An arginine on a loop of the target, a DUF982 domain-containing protein from an unclassified Rhizobium, reaches in between the VH and VL chains of an antibody Fv. Every structure and binding outcome described here comes from prediction, and none from measurement.

Target sequence: MDPKRWSRPIYFQASRYGEFRTVTNTSEAATALNTAWPIDRGRSLKTAKRTCQQVLSGKRPPSEARNAFIAAAVEANVYVKER

Starting Fv: VH: QVQLQESGPGLVKPSETLSLTCTVSGGSISAGFSSWGWIRQPPGKGLEWIGSIYSNGEAYYNPSLKSRVTISVDTSKNQFSLKMNSMTAADTAVYYCAREDIVVFEGGTTLSSFYSEYWGQGTLVTVSS VL: QSALTQPPSVSGAPGQRVAISCTGSSANIGAGAGVHWYQQLPRTAPKLLIYGNNKRPSGVPDRFSGSQSGTSASLVITGLQPEDEADYFCQSVDRSLEADVFGTGTKVTVL

Predicted starting complex, target first:
């Protein structure tokens, strides 16, 4: 399946002692939001999950999932870094 | 500039619960990616990390203390707190609160750690009958 | 057991160089997440001296330097001054314990 790649990766750390993970595409972002996210509620989290699904189905551009992921990370105090 | 101040009782009886509060001023407890830590030092001894908390309520604990420690945060009061149950004489120490900031290292695997940038002055807690 | 090992004391004359070792394992210093150093003057709170192995916060003199190699770290004080007489602690993450750990502490004495 097409993972819907991002032009610039994001580094994030979901837990204090966890390794940083690189997110390069919408599929990886959706997995992080659904399986290892430190909060289970939030407007930005809900929006990011929905946006990732719409991008993966071809309804929206991958950059919108990337932006929504960053907003969800800020909401959850998840450290994010762009390079 | 951020300042931290510990408050709470200086004397605790054996088997009772210690309760300390750290009040943060000169900055918001919710700002940035900082975490908020408790560290203790028995008289004449070294430093021991007790635990840390993020403004979202996520807390991490020293495994040797985890069964009897709870750290909490009240963002509306700009405070975070320590409760430690079942106090014994071995728990007599100066208790510090601190703001912890992240440092990130890049290489083959990206890694991070936290360092304590700002410390409170410390409060001595004595456990005695 | 969960502490980083430091020598209990080191000493030097004014103007000399002293080095403080901080020895750990692959689970902590060897994981490469950075070593931090604190200075504690008598009856005061610790103060950040070095973070991220070798970075100095504003206000820390350049005669303090840090390094990390393998499972060990080192703090070096050159041009030792009387006011450097204090306790020094290293700190690292420990990935296997999922904890922050401090070193055992080193008293620096200026002769």
């Amino acid at each position: 399946m097409d993972p819907k790649r991002w032009s610039r990766p994001i580094y994030f750390q979901a837990s204090r002692y966890g390794e940083f993970r690189t997110v390069t595409n919408t599929s990886e972002a959706a997995t992080a939001l659904n399986t290892a996210w430190p909060i289970d509620r939030g407007r930005s989290l809900k929006t990011a999950k929905r946006t990732c699904q719409q991008v993966l189905s071809g309804k929206r551009p991958p950059s919108e999932a990337r932006n929504a992921f960053i907003a969800a990370a800020v909401e959850a105090n998840v450290y994010v870094k762009e390079r | 500039q951020v300042q931290l101040q510990e408050s709470g009782p200086g004397l605790v009886k054996p088997s009772e619960t210690l309760s300390l509060t750290c009040t943060v001023s000169g900055g918001s407890i919710s700002a940035g990616f900082s975490s908020w830590g408790w560290i203790r030092q028995p008289p004449g001894k070294g430093l021991e990390w007790i635990g840390s908390i993020y403004s979202n309520g996520e807390a991490y604990y020293n495994p040797s203390l985890k069964s009897r420690v709870t750290i909490s945060v009240d963002t509306s009061k700009n405070q975070f707190s320590l409760k430690m149950n079942s106090m014994t004489a071995a728990d007599t120490a100066v208790y510090y609160c601190a703001r912890e900031d992240i440092v990130v290292f890049e290489g083959g695997t990206t890694l991070s750690s936290f360092y304590s940038e700002y410390w409170g002055q410390g409060t001595l807690v004595t456990v005695s009958s | 057991q969960s502490a980083l090992t430091q020598p209990p004391s080191v000493s030097g004359a004014p103007g000399q160089r002293v080095a403080i070792s901080c020895t750990g394992s692959s689970a902590n210093i060897g994981a490469g997440a950075g070593v931090h150093w604190y200075q504690q003057l008598p009856r005061t709170a610790p103060k950040l001296l070095i973070y991220g192995n070798n970075k100095r916060p504003s206000g820390v003199p350049d005669r303090f330097s840090g390094s990390q190699s393998g499972t060990s770290a080192s703090l070096v004080i050159t041009g030792l001054q009387p006011e450097d007489e204090a306790d020094y602690f290293c700190q690292s993450v420990d990935r296997s314990l999922e904890a922050d750990v401090f070193g055992t502490g080193t008293k620096v004495t200026v002769l």

Binder residues are marked VH or VL and numbered sequentially along each chain. Unmarked residues, such as that arginine, Arg16, are the target's. Each round makes a mutation in the template, the best design so far.

Problem. VH Tyr60, in CDR-H2, lies against Arg16 and Tyr17 and hydrogen-bonds to the Arg16 backbone. How does VH Tyr60→Gly fare?

Solution. It is disfavored by the calculation. No reliable pose emerges, but glycine presumably forfeits both the ring's packing and the hydroxyl's bond.

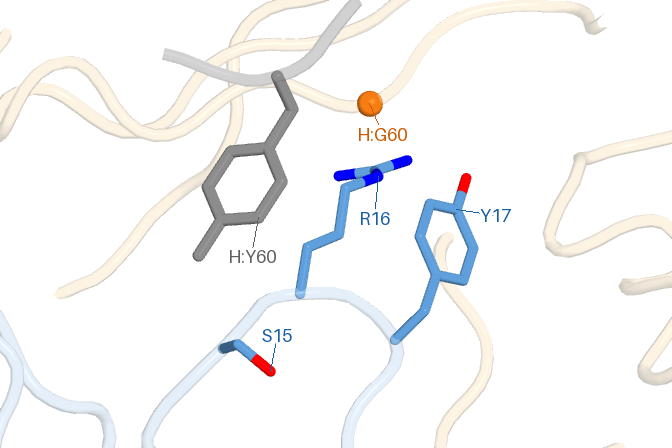
VH Tyr60→Gly beside Ser15, Arg16 and Tyr17, with the old side chain gray, the new residue orange and the target blue. Here and below, any dashes link polar atoms that lie close in one sampled model; some don't hold up in repeat predictions, and the text doesn't count them.

Problem. In CDR-H3, VH Thr110 rests on Phe20, and their backbones share a hydrogen bond. What does VH Thr110→Ser do?

Solution. The calculation is indifferent, and the template stays. Serine only grazes Tyr11 and Phe20, but new contacts, from VH Gly32 to Asn77 and VH Asn56 to Ile39, may compensate.

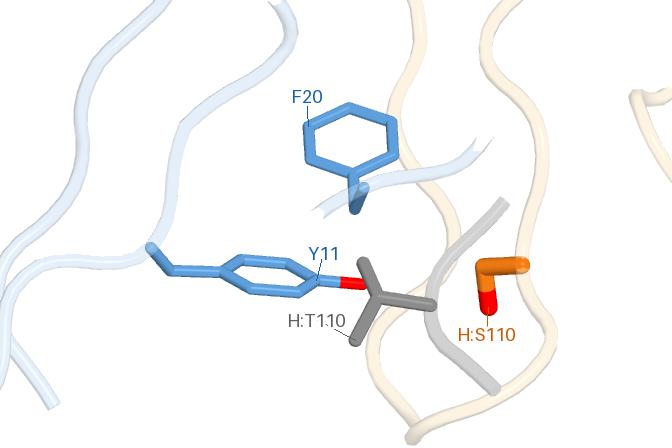
VH Thr110→Ser with Tyr11 and Phe20.

Problem. VH Phe33, in CDR-H1, covers Asn77, Val78 and Tyr79. What follows from VH Phe33→Ile?

Solution. The result is about level, so phenylalanine remains. Isoleucine still meets Asn77 and Tyr79, and contacts form elsewhere, suggesting that a smaller hydrophobic group can serve.

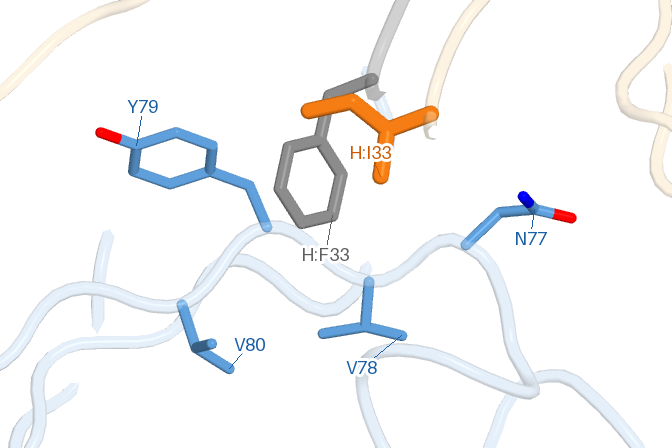
VH Phe33→Ile with Asn77, Val78, Tyr79 and Val80.

Problem. VL Ala99, in CDR-L3, just brushes Tyr17. How does VL Ala99→Glu compare?

Solution. Favored by the calculation, it enters the template. Glutamate also only brushes Tyr17, while VH Glu58 gains contact with Pro38. The local contacts do not explain the gain.

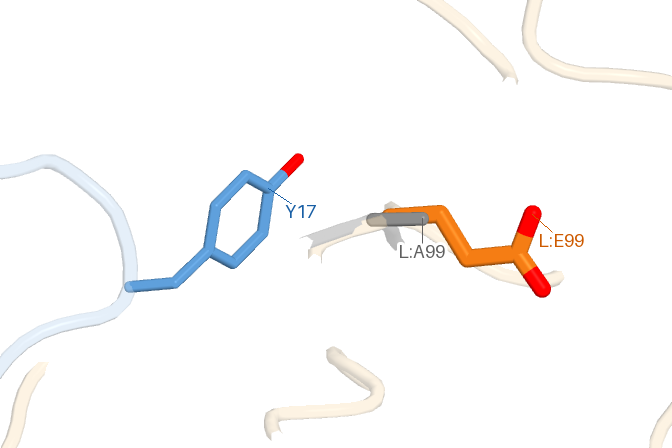
VL Ala99→Glu beside Tyr17.

Problem. VH Ser112, in CDR-H3, hydrogen-bonds to Gln13 and sits against Phe20. What happens with VH Ser112→Arg?

Solution. The calculation strongly disfavors it and yields no dependable pose. A long, positive side chain probably fits poorly so near Phe20 and Arg16.

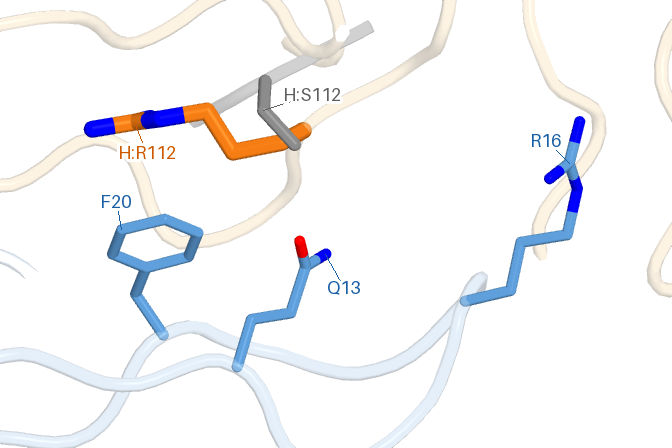
VH Ser112→Arg with Gln13, Arg16 and Phe20.

Problem. At the same serine, bonded to Gln13 and touching Phe20, what about VH Ser112→Thr?

Solution. This too is strongly disfavored. Threonine touches both residues but loses the hydrogen bond, and VH Tyr54 stops packing against Arg16. Even an added methyl seems to crowd this spot.

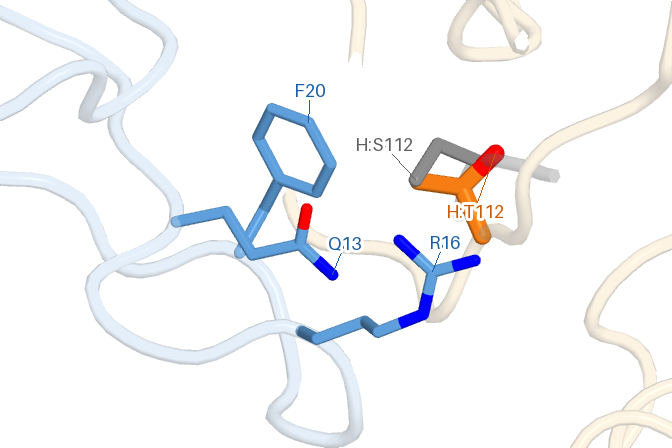
VH Ser112→Thr with Gln13, Arg16 and Phe20.

Problem. VH Phe114, in CDR-H3, presses against Arg16. How does VH Phe114→Leu fare?

Solution. Leucine is disfavored by the calculation. It still meets Arg16, but VH Thr110 loses its packing with Phe20, and VH Glu58 with Pro38. Its shape may shift the wider interface.

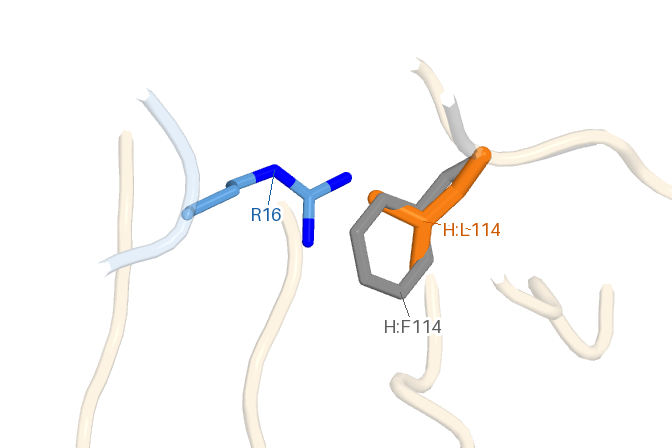
VH Phe114→Leu beside Arg16.

Problem. VL Arg95, in CDR-L3, forms a salt bridge with Glu19 and a hydrogen bond to the Tyr17 backbone. What does VL Arg95→Leu bring?

Solution. The calculation favors it, and the template takes the leucine. It gives up those polar links to lie against Tyr17, while VH Phe33 reaches Val74. Covering the tyrosine may be worth more than polar bonds that compete with water.

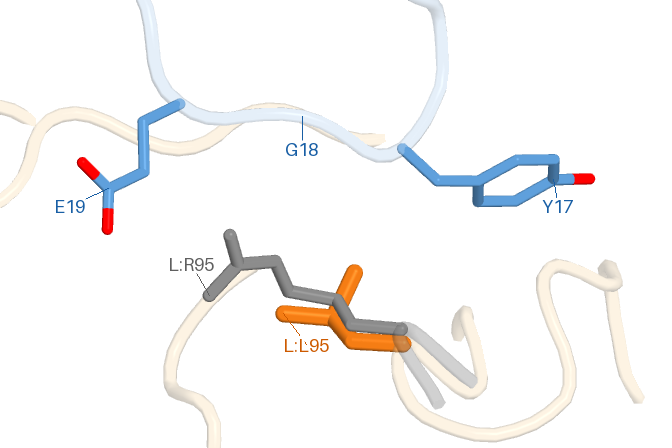
VL Arg95→Leu with Tyr17, Gly18 and Glu19.

Problem. This round returns to VH Tyr60, which contacts Arg16 and Tyr17 and bonds to the Arg16 backbone. How does VH Tyr60→Trp compare?

Solution. Tryptophan is disfavored. The packing survives, but the backbone bond goes, as does the bond from VH Tyr54 to Arg16. Taken with glycine, this suggests that the tyrosine hydroxyl matters.

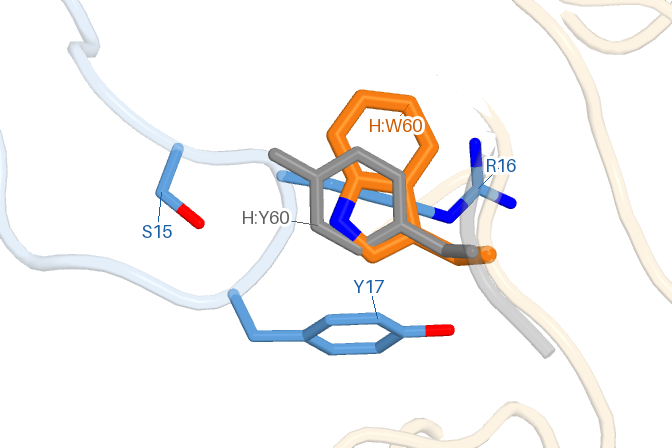
VH Tyr60→Trp with Ser15, Arg16 and Tyr17.

Problem. VH Phe33 now nestles against Val74, Val78, Tyr79 and Val80. What comes of VH Phe33→Trp?

Solution. It is strongly disfavored by the calculation. Tryptophan keeps those contacts and adds Asn77, but the VH Ser34 backbone bond to Asn77 disappears, along with CDR-H2 packing against Arg16 and Pro38. The larger ring probably displaces its neighbors.

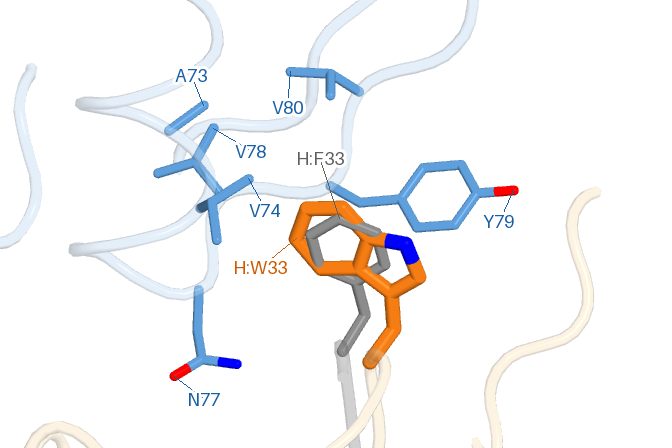
VH Phe33→Trp with Val74, Asn77, Val78, Tyr79 and Val80.

Problem. VH Ser35, in CDR-H1, hydrogen-bonds to Arg16. What is the effect of VH Ser35→Lys?

Solution. The calculation disfavors it by a wide margin. Lysine merely skims Tyr17, and Arg16 loses its bonds to both this position and VH Ser52. Bulk and positive charge likely clash with the arginine.

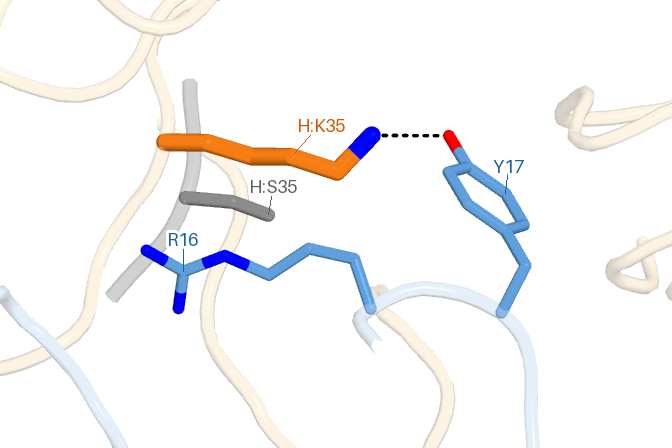
VH Ser35→Lys with Arg16 and Tyr17.

Problem. Where VH Phe114 flanks Arg16, how does VH Phe114→Val do?

Solution. It roughly ties with the template, which is kept. Valine scarcely reaches Arg16 but, unlike leucine, leaves the other contacts intact. The ring's packing appears dispensable when its surroundings hold.

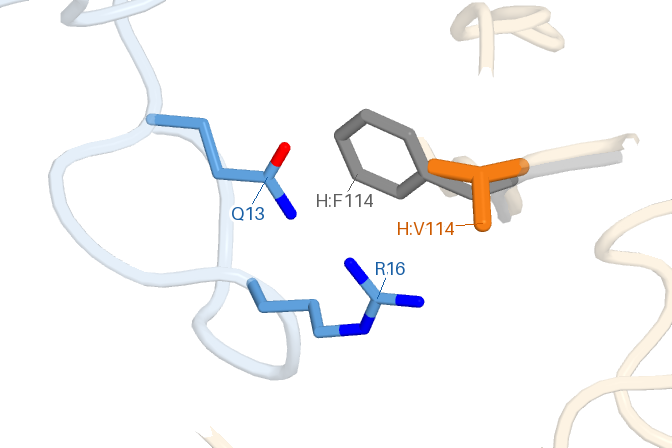
VH Phe114→Val with Gln13 and Arg16.

Problem. What if that same neighbor of Arg16 undergoes VH Phe114→Trp?

Solution. This mutation is strongly disfavored. Tryptophan lies against Arg16, but the VH Tyr54 hydrogen bond to the arginine is lost, perhaps because the bulkier ring distorts the pocket.

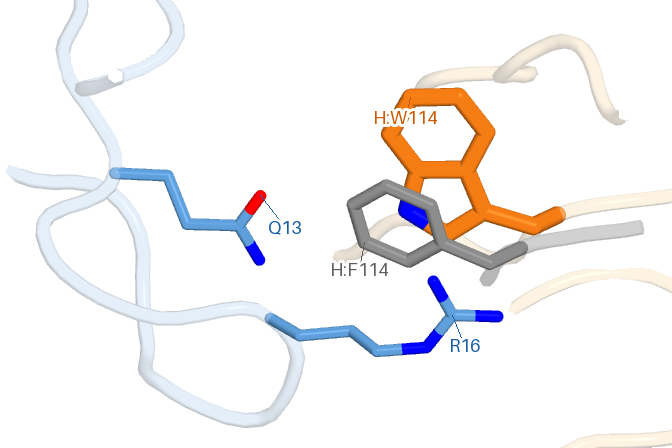
VH Phe114→Trp with Gln13 and Arg16.

Problem. VL Glu98, in CDR-L3, lies along Tyr17. What does VL Glu98→Ile do?

Solution. The calculation heavily disfavors it. Isoleucine still touches Tyr17, but VH contacts rearrange, and VH Tyr54 loses its bond to Arg16. Glutamate's charge or unbranched stem may help position the binder.

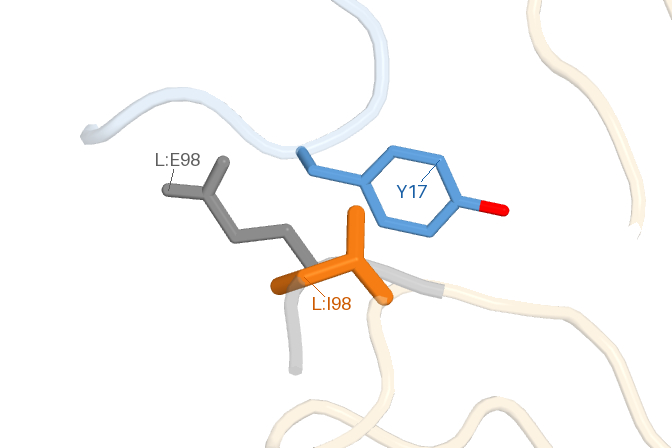
VL Glu98→Ile beside Tyr17.

Problem. VH Tyr54, in CDR-H2, hydrogen-bonds to Arg16 and leans on both it and Asn77. How does VH Tyr54→Gln fare?

Solution. Glutamine is disfavored by the calculation. It bonds to the Asn77 backbone and leaves Arg16, while VL Asp100 loses its backbone bond to Tyr17. The new bond apparently cannot replace a wall of the arginine pocket.

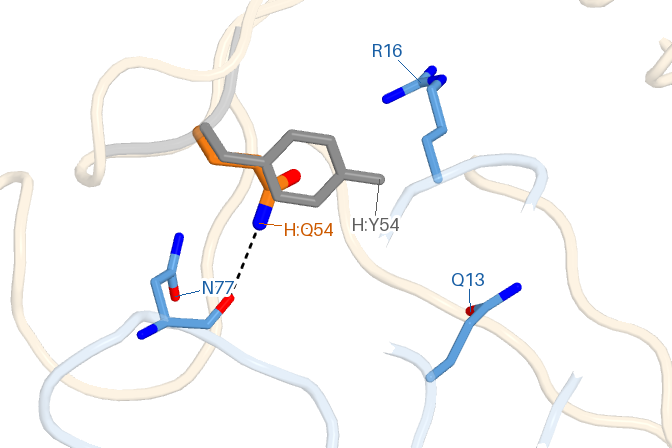
VH Tyr54→Gln with Gln13, Arg16 and Asn77.

Problem. With VH Phe114 still against Arg16, what results from VH Phe114→Tyr?

Solution. Tyrosine is favored by the calculation and joins the template. It keeps the Arg16 packing and adds a hydrogen bond to Gln13, with nothing lost elsewhere. The hydroxyl is the likely source of the gain.

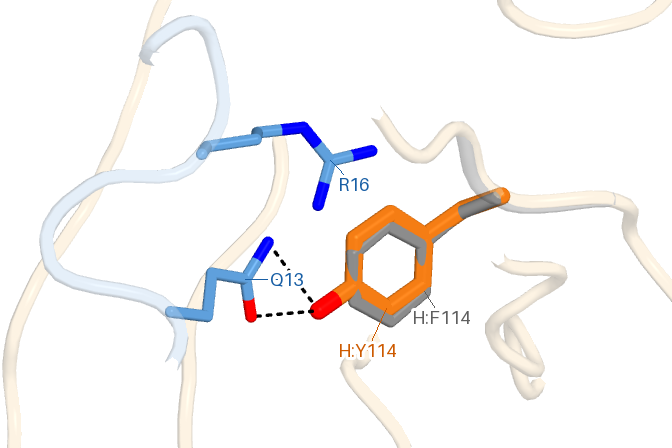
VH Phe114→Tyr with Gln13 and Arg16.

Problem. VH Asn56, in CDR-H2, touches Pro38 and hydrogen-bonds to the Ala76 backbone. How does VH Asn56→Ser compare?

Solution. The calculation disfavors it. Serine touches Ala76 without the bond, and packing against Pro38, Val74 and Glu19 is lost. It is probably too short to bridge Pro38 and Ala76.

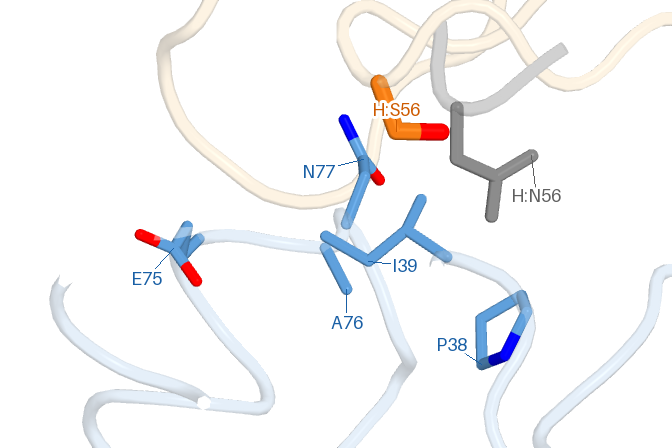
VH Asn56→Ser with Pro38, Ile39, Glu75, Ala76 and Asn77.

The best design carries VL Ala99→Glu + VL Arg95→Leu + VH Phe114→Tyr. The calculation strongly favors it over the start and predicts its interface with confidence.

Final Fv: VH: QVQLQESGPGLVKPSETLSLTCTVSGGSISAGFSSWGWIRQPPGKGLEWIGSIYSNGEAYYNPSLKSRVTISVDTSKNQFSLKMNSMTAADTAVYYCAREDIVVFEGGTTLSSYYSEYWGQGTLVTVSS VL: QSALTQPPSVSGAPGQRVAISCTGSSANIGAGAGVHWYQQLPRTAPKLLIYGNNKRPSGVPDRFSGSQSGTSASLVITGLQPEDEADYFCQSVDLSLEEDVFGTGTKVTVL

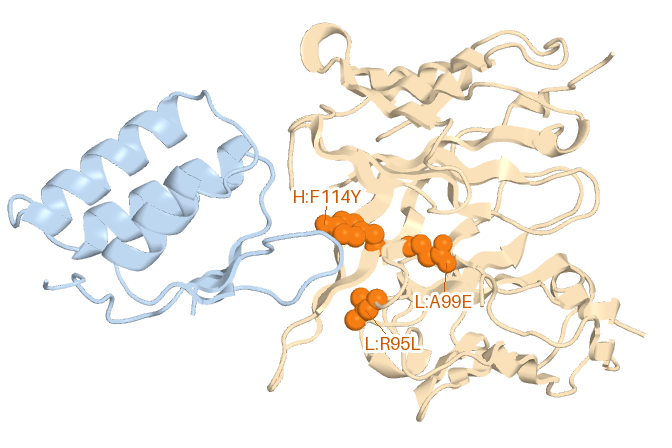
The final complex, with the target pale blue, the binder pale orange and the mutated side chains as orange spheres.

The predictions favor a binder that encloses Arg16 with acidic groups at VH Glu100 and VL Asp100, small hydroxyl side chains at VH Ser35 and VH Ser52, and hydrogen-bonding rings at VH Tyr54 and VH Tyr60. VH Tyr114 completes this pocket while reaching Gln13. Beside Tyr17, they prefer hydrophobic leucine at VL 95, but glutamate at VL 98 and VL 99.

Around that core, they favor a small serine at VH 112 for Gln13, a moderately sized hydrophobic side chain at VH 33 near Tyr79, and asparagine at VH 56 for the Ala76 backbone. They disfavor long, positive side chains at VH 35 and VH 112, even threonine at the latter, and tryptophan at VH 33, VH 60 and VH 114. Above all, they argue against mutations that cost Arg16 its hydrogen bonds.